# Minibinder design against an archaeal putative transcriptional regulator

The target was a putative transcriptional regulator from Archaea.

Target sequence: MKDLTAFQRDLLYAIASLDEPYGLGIKEELESYYDDDVNTGRVYQNLGKLVDSEYVEKAAIDKRTNSYTLTAKATTAMDDRQTWETKQVQRIDAGDTTPSAEAETHS

Starting binder sequence: SAVKKALNKAKNDPNLSPEKVKEYKKEIKKAVKKDFAEFGYEQAQEALDQDQDQDQDQDEGLPESLKDAINDTDYRIERIYKALQQ

All structures and changes in binding described here were computed predictions, not laboratory measurements.

Step 1. Q50N+S65P+Y75K gave a far lower predicted affinity than the starting binder, which remained the parent sequence. In binder helix 3, Ser65 had rested against target Gly41 and Tyr44, while Tyr75 had hydrogen-bonded to target Glu20 and packed against Tyr22, Ile61 and Thr65. Binder Gln50 had no lasting contact. The variant could not be placed reliably on the target. Proline may have disturbed the helix and lysine lacked the aromatic ring, but neither was tested alone.

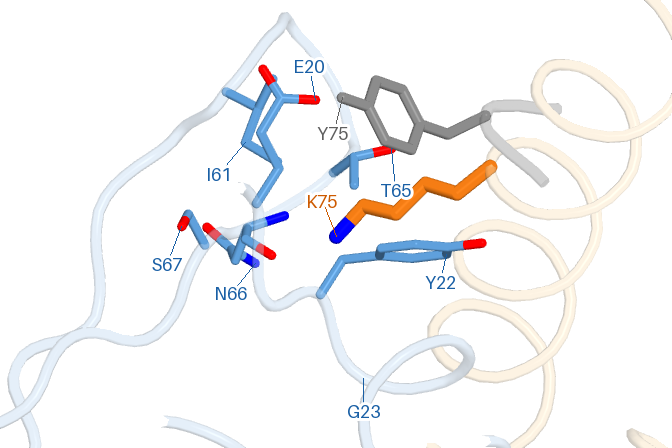
Y75K overlaid on the earlier pose, with the old side chain in gray, the new one in orange and target residues, including Glu20, Tyr22, Ile61 and Thr65, in blue. In every panel, a dashed line is a polar contact in that particular model; the text follows the consensus of the predictions, so the two can differ.

Step 2. F39Y+D72N+D74A was predicted to diminish binding greatly and was dropped. Binder Asp72 had lain against target Tyr22 and Leu24, hydrogen-bonding to Tyr44 and the Gly23 backbone. Binder Phe39 had touched target Thr40, and Asp74 had only grazed target Arg64. No dependable pose emerged. Asparagine may have been a poorer hydrogen-bond acceptor than the carboxylate at 72, although the other replacements could also have contributed.

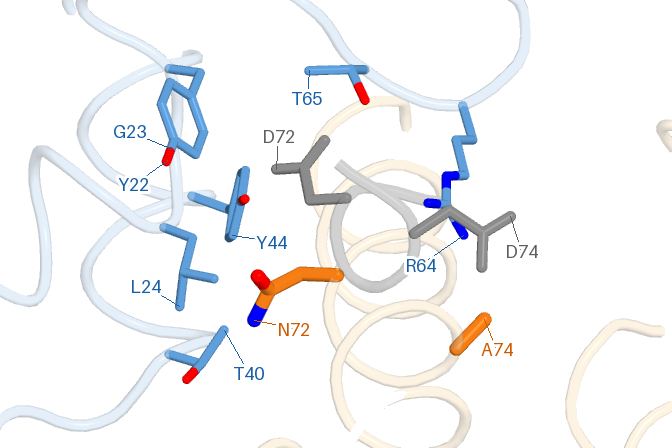
D72N+D74A, shown with target residues including Tyr22, Gly23, Leu24, Tyr44 and Arg64.

Step 3. With D35E+S65A, predicted affinity was higher, and this variant became the parent sequence. In binder helix 2, Asp35 had formed a salt bridge with target Lys27 and contacted Leu24 and Thr40. Glu35 instead packed against target Thr40, hydrogen-bonded to its side chain and backbone, and bonded to target Asn39 through its own backbone. Binder Ala65 kept the contact with target Tyr44 but not Gly41. The pose shifted: binder Ser1 and Lys4 reached target Asp37 and binder Phe36 met Thr40, while binder Lys34 lost its salt bridge to Glu31 and Glu38 lost contacts with the target's Asn39 and Thr40. Glutamate's extra reach plausibly favored this arrangement, though its effect was not isolated.

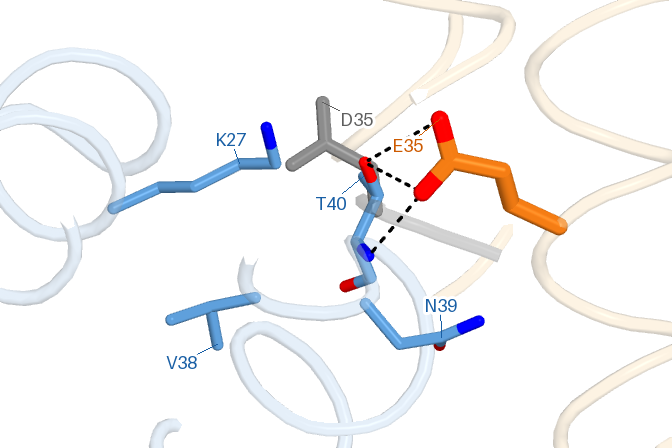
D35E, with the old binder overlaid on the new pose beside target Lys27, Val38, Asn39 and Thr40.

Step 4. E35T+A65F+R76Y lowered predicted affinity sharply and was not kept. Binder Arg76, in helix 3, had paired with target Glu28, hydrogen-bonded to Tyr22 and leaned on Leu24. The variant's position was uncertain, but tyrosine could not have supplied that salt bridge. Threonine was probably too short to reproduce the bonds of Glu35, and phenylalanine at 65 may have crowded target Tyr44.

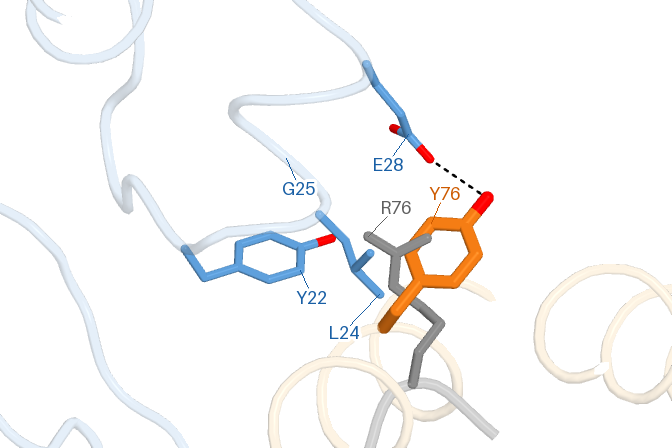
R76Y beside target Tyr22, Leu24, Gly25 and Glu28.

Step 5. For A47D+A65S, predicted affinity was much lower, so the parent sequence stood. Binder Ala47, in helix 2, had no persistent target contact, and Ala65 had touched target Tyr44. No reliable complex was obtained, and these contacts did not explain why. Since the starting design had accommodated serine at 65, one possibility was that a charged aspartate at 47 unsettled the binder's own fold.

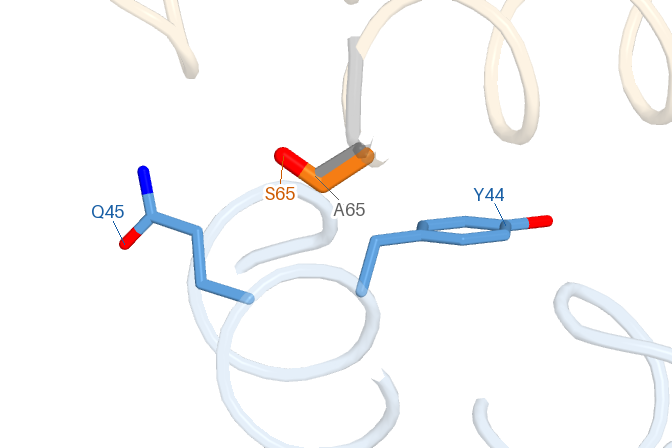
A65S beside target Tyr44 and Gln45.

Step 6. V3T+A69W was predicted to diminish binding severely and was discarded. Binder Val3, in helix 1, had only brushed target Leu24 and Thr40, whereas Ala69 in helix 3 had sat directly against target Tyr44. The variant had no well-defined placement. A tryptophan ring where a methyl group had fitted may have held the helix away from the tyrosine, although a contribution from V3T could not be excluded.

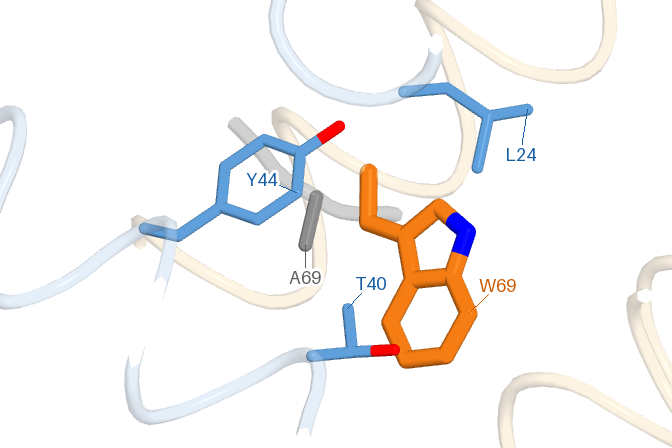
A69W with target Leu24, Thr40 and Tyr44.

Step 7. E19K+E35D+F39L left predicted affinity far below that of the parent sequence, which was retained. Binder Glu19 had made no regular contact, but Phe39 had packed against target Asn39, Gly41, Arg42 and Gln45. The new contacts could not be determined. Shortening binder residue 35 by one methylene may have broken its hydrogen bonds around target Thr40, just as leucine altered the neighboring packing.

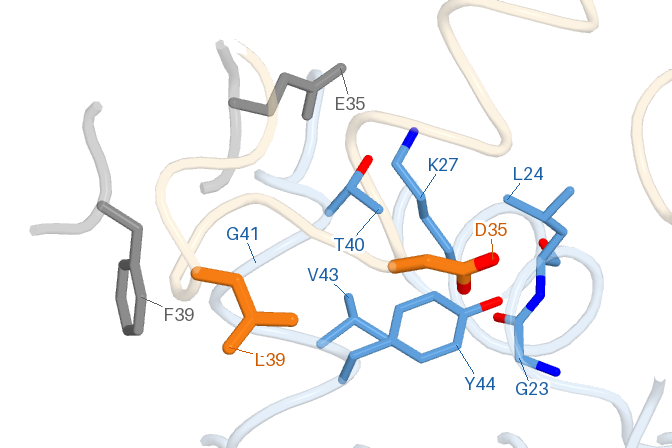
E35D+F39L overlaid on the earlier pose, with target residues including Leu24, Lys27, Thr40 and Gly41.

Step 8. E38K+F39D+D72S brought a large fall in predicted affinity and was set aside. Binder Asp72 had packed against target Leu24 and Tyr44 and hydrogen-bonded to the latter, while binder Glu38 had scarcely reached target Asn39. Without a trustworthy pose, the cause remained open. Serine may have fallen short of Tyr44, and aspartate at binder position 39 put a charge where a ring had packed.

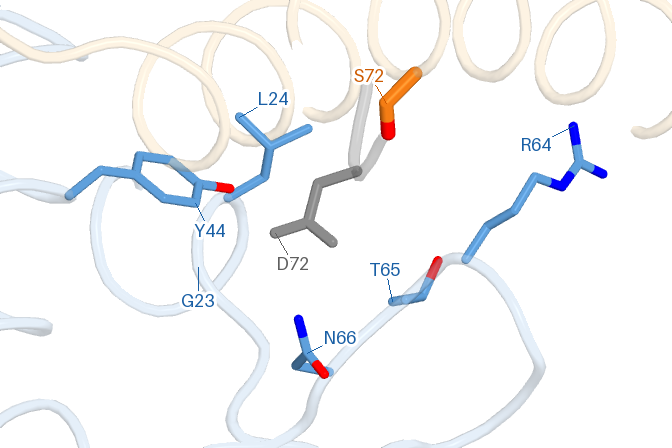
D72S overlaid on the earlier pose, with target residues including Leu24, Tyr44 and Thr65.

Step 9. A10V+A65S+L84K was predicted to boost binding and was carried forward as the parent sequence. Binder Ser65 lay against target Tyr44 as alanine had. Positions 10 in helix 1 and 84 in helix 3 had no stable target contact before or after, and binder Phe39 lost its contact with target Asn39. The contacts therefore did not explain the gain. Serine was evidently acceptable at 65, which cast more suspicion on A47D in step 5.

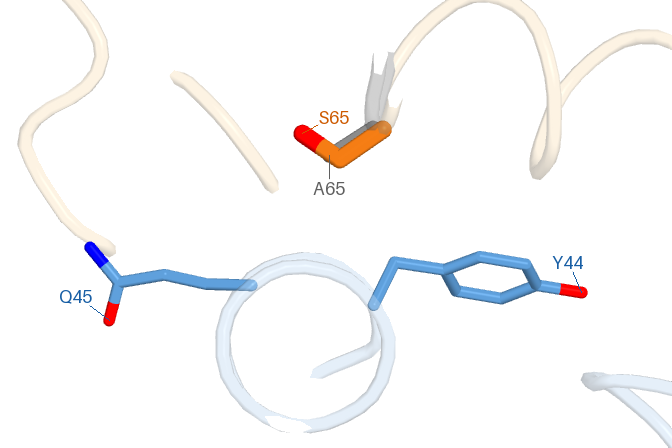
A65S, shown with Tyr44 and Gln45 of the target.

Step 10. With Y41Q+A69M+N71Y, predicted affinity was far lower, and the parent sequence was unchanged. Binder Met69 extended beyond target Tyr44 to Thr40 and Gly41. Binder Asn71 had touched only target Arg64, whereas Tyr71 packed along Arg64, Thr65 and Asn66 and hydrogen-bonded to the Lys63 and Arg64 backbone. However, binder residue 41 lost target Gln45, Ser1 lost its packing against target Asp37, and Phe36 exchanged target Thr40 and Tyr44 for Gln45. The larger side chains may have gained their contacts at the expense of the overall fit.

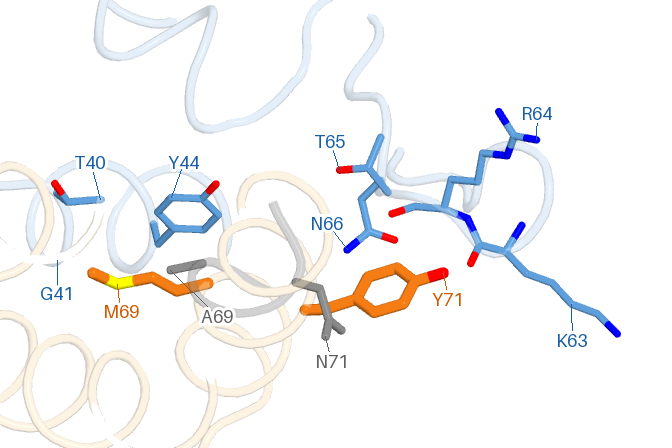
A69M+N71Y among target residues including Thr40, Tyr44, Lys63, Arg64 and Thr65.

Step 11. A37K+F39N+D74K raised predicted affinity and became the parent sequence. Binder Asn39 kept phenylalanine's packing against target Gly41 and Arg42 and now hydrogen-bonded to Gln45, suggesting that an amide suited this polar patch. Neither new lysine contacted the target consistently. Elsewhere, binder Phe36 traded target Thr40 for Gln45, Asp72 lost target Tyr22 but gained a hydrogen bond to Thr65, and Lys82 came near the similarly charged target Arg64. The gain could not be assigned to one replacement.

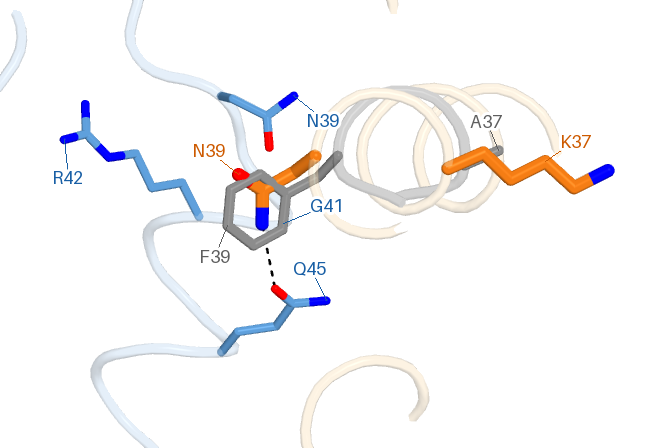
A37K+F39N with target Asn39, Gly41, Arg42 and Gln45.

Step 12. S17T+E23A+E60Q left predicted affinity essentially unchanged and was not adopted. Binder positions 17 and 60 lay in loops and 23 in helix 2, and none engaged the target steadily in either form. Binder Lys82 was no longer close to target Arg64, but separating these positive charges brought no evident benefit.

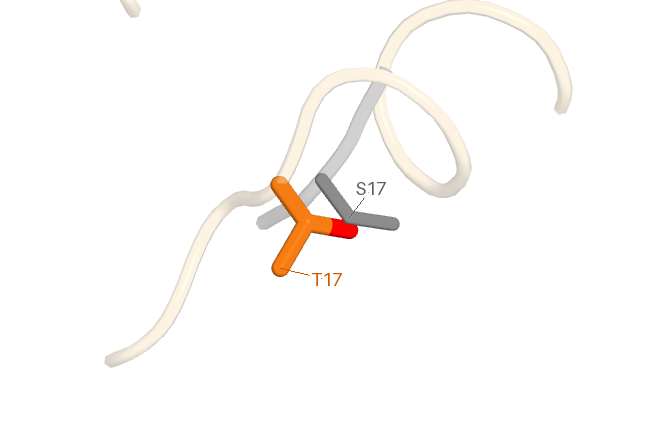
S17T, with no target residue near enough to be drawn.

Step 13. E27K+R79K made little difference to predicted binding, and the parent sequence stayed. Neither binder position, in helices 2 and 3 respectively, held a target contact before or after. Arg79 had rested on target Tyr22 in the starting design but no longer did so, which probably made this conservative replacement easy to tolerate.

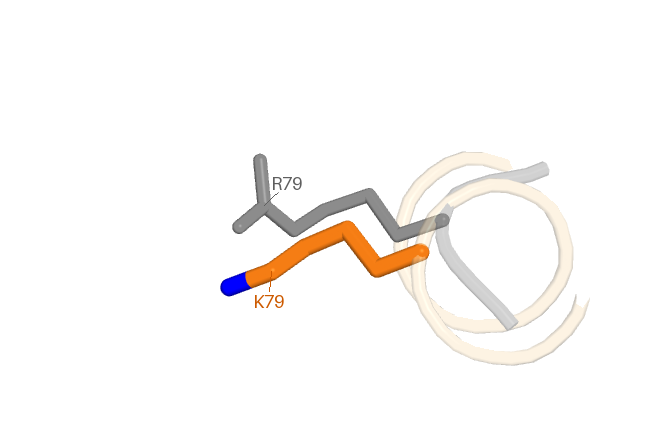
R79K, with no target residue within drawing distance.

Step 14. K4L+F36Q+A69E was predicted to diminish binding markedly and was rejected. Binder Lys4 had formed a salt bridge with target Asp37, Phe36 had covered target Gly41 and Gln45, and Ala69 had met target Tyr44. The variant found no convincing pose. It had lost a charge partner and an aromatic surface and gained a larger, charged group at 69, any of which could have mattered.

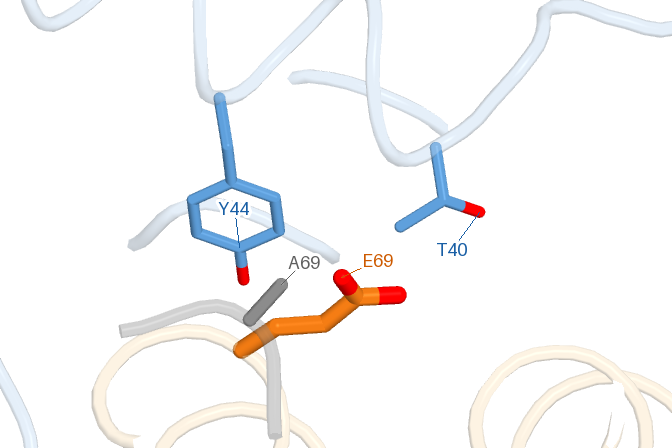
A69E beside target Thr40 and Tyr44.

Step 15. E35W+S65I+D68F gave much lower predicted affinity and was not carried forward. Binder Asp68 had packed against target Tyr44, paired with Lys58 and hydrogen-bonded to Asn66. The variant could not be positioned with confidence. Replacing both Asp68 and Glu35 with aromatic residues probably removed polar anchors from two helices at once, and branched isoleucine at 65 may have fitted poorly beside target Tyr44.

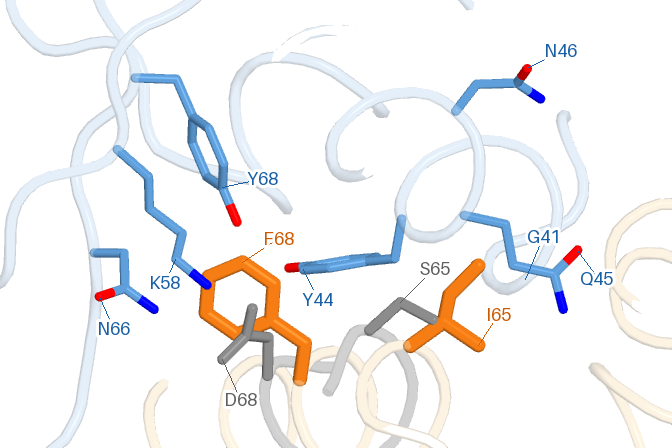
S65I+D68F overlaid on the earlier pose, with target residues including Tyr44, Gln45, Lys58 and Asn66.

Step 16. After F36N+S65D, predicted affinity dropped steeply, so the parent sequence was kept. The binding mode was unresolved. Asparagine probably could not match the packing of binder Phe36 over target Gly41 and Gln45, and aspartate added a charge where serine had touched target Tyr44. As in step 14, a polar replacement of Phe36 accompanied a large loss without being tested separately.

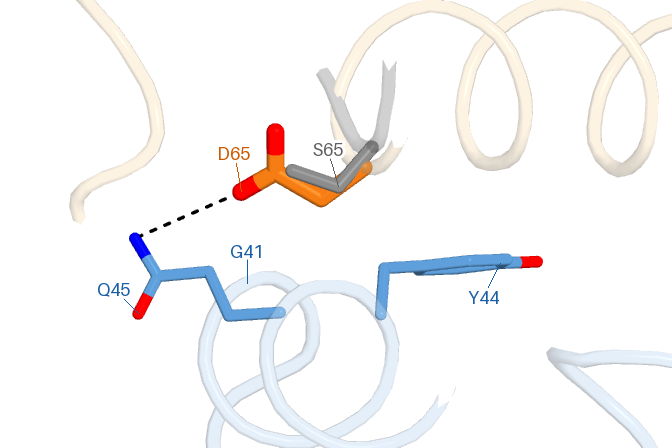
S65D with target Gly41, Tyr44 and Gln45.

The best design was the one from step 11, which differed from the start by A10V+D35E+A37K+F39N+D74K+L84K. Its predicted affinity was far higher than that of the starting binder, and its interface was modelled with confidence.

Final binder sequence: SAVKKALNKVKNDPNLSPEKVKEYKKEIKKAVKKEFKENGYEQAQEALDQDQDQDQDQDEGLPESLKDAINDTKYRIERIYKAKQQ

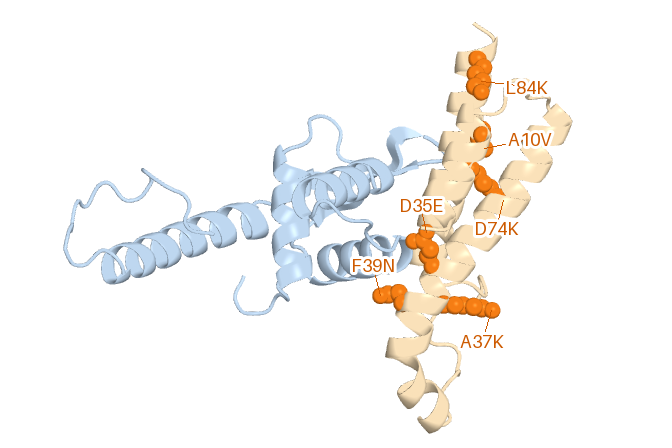
The whole final complex, with the target in pale blue, the binder in pale orange and the side chains that differ from the start as orange spheres.

The predictions favored a binder that met target Tyr44 with small, uncharged side chains flanked by acidic ones. In helix 3, this meant serine or alanine at 65, alanine at 69, Asp68 reaching target Lys58 and Asn66, and Asp72 hydrogen-bonding to target Tyr44 and Thr65. In helix 2, they favored glutamate at 35 for target Asn39 and Thr40, phenylalanine at 36 over target Gly41 and Gln45, and asparagine at 39 bonding to Gln45. Binder Tyr75 added packing against target Arg64 and Thr65. Complementary charges surrounded this core, with binder Lys4, Glu64, Arg76 and Glu78 pairing with target Asp37, Lys58, Glu28 and Arg64, respectively.

Because every step combined replacements, these preferences remained inferences. The predictions argued against bulky or charged residues at binder positions 65 and 69, shortening or removing the acids at 35, 68 and 72, making 36 polar, and giving up the positive charges at 4 and 76.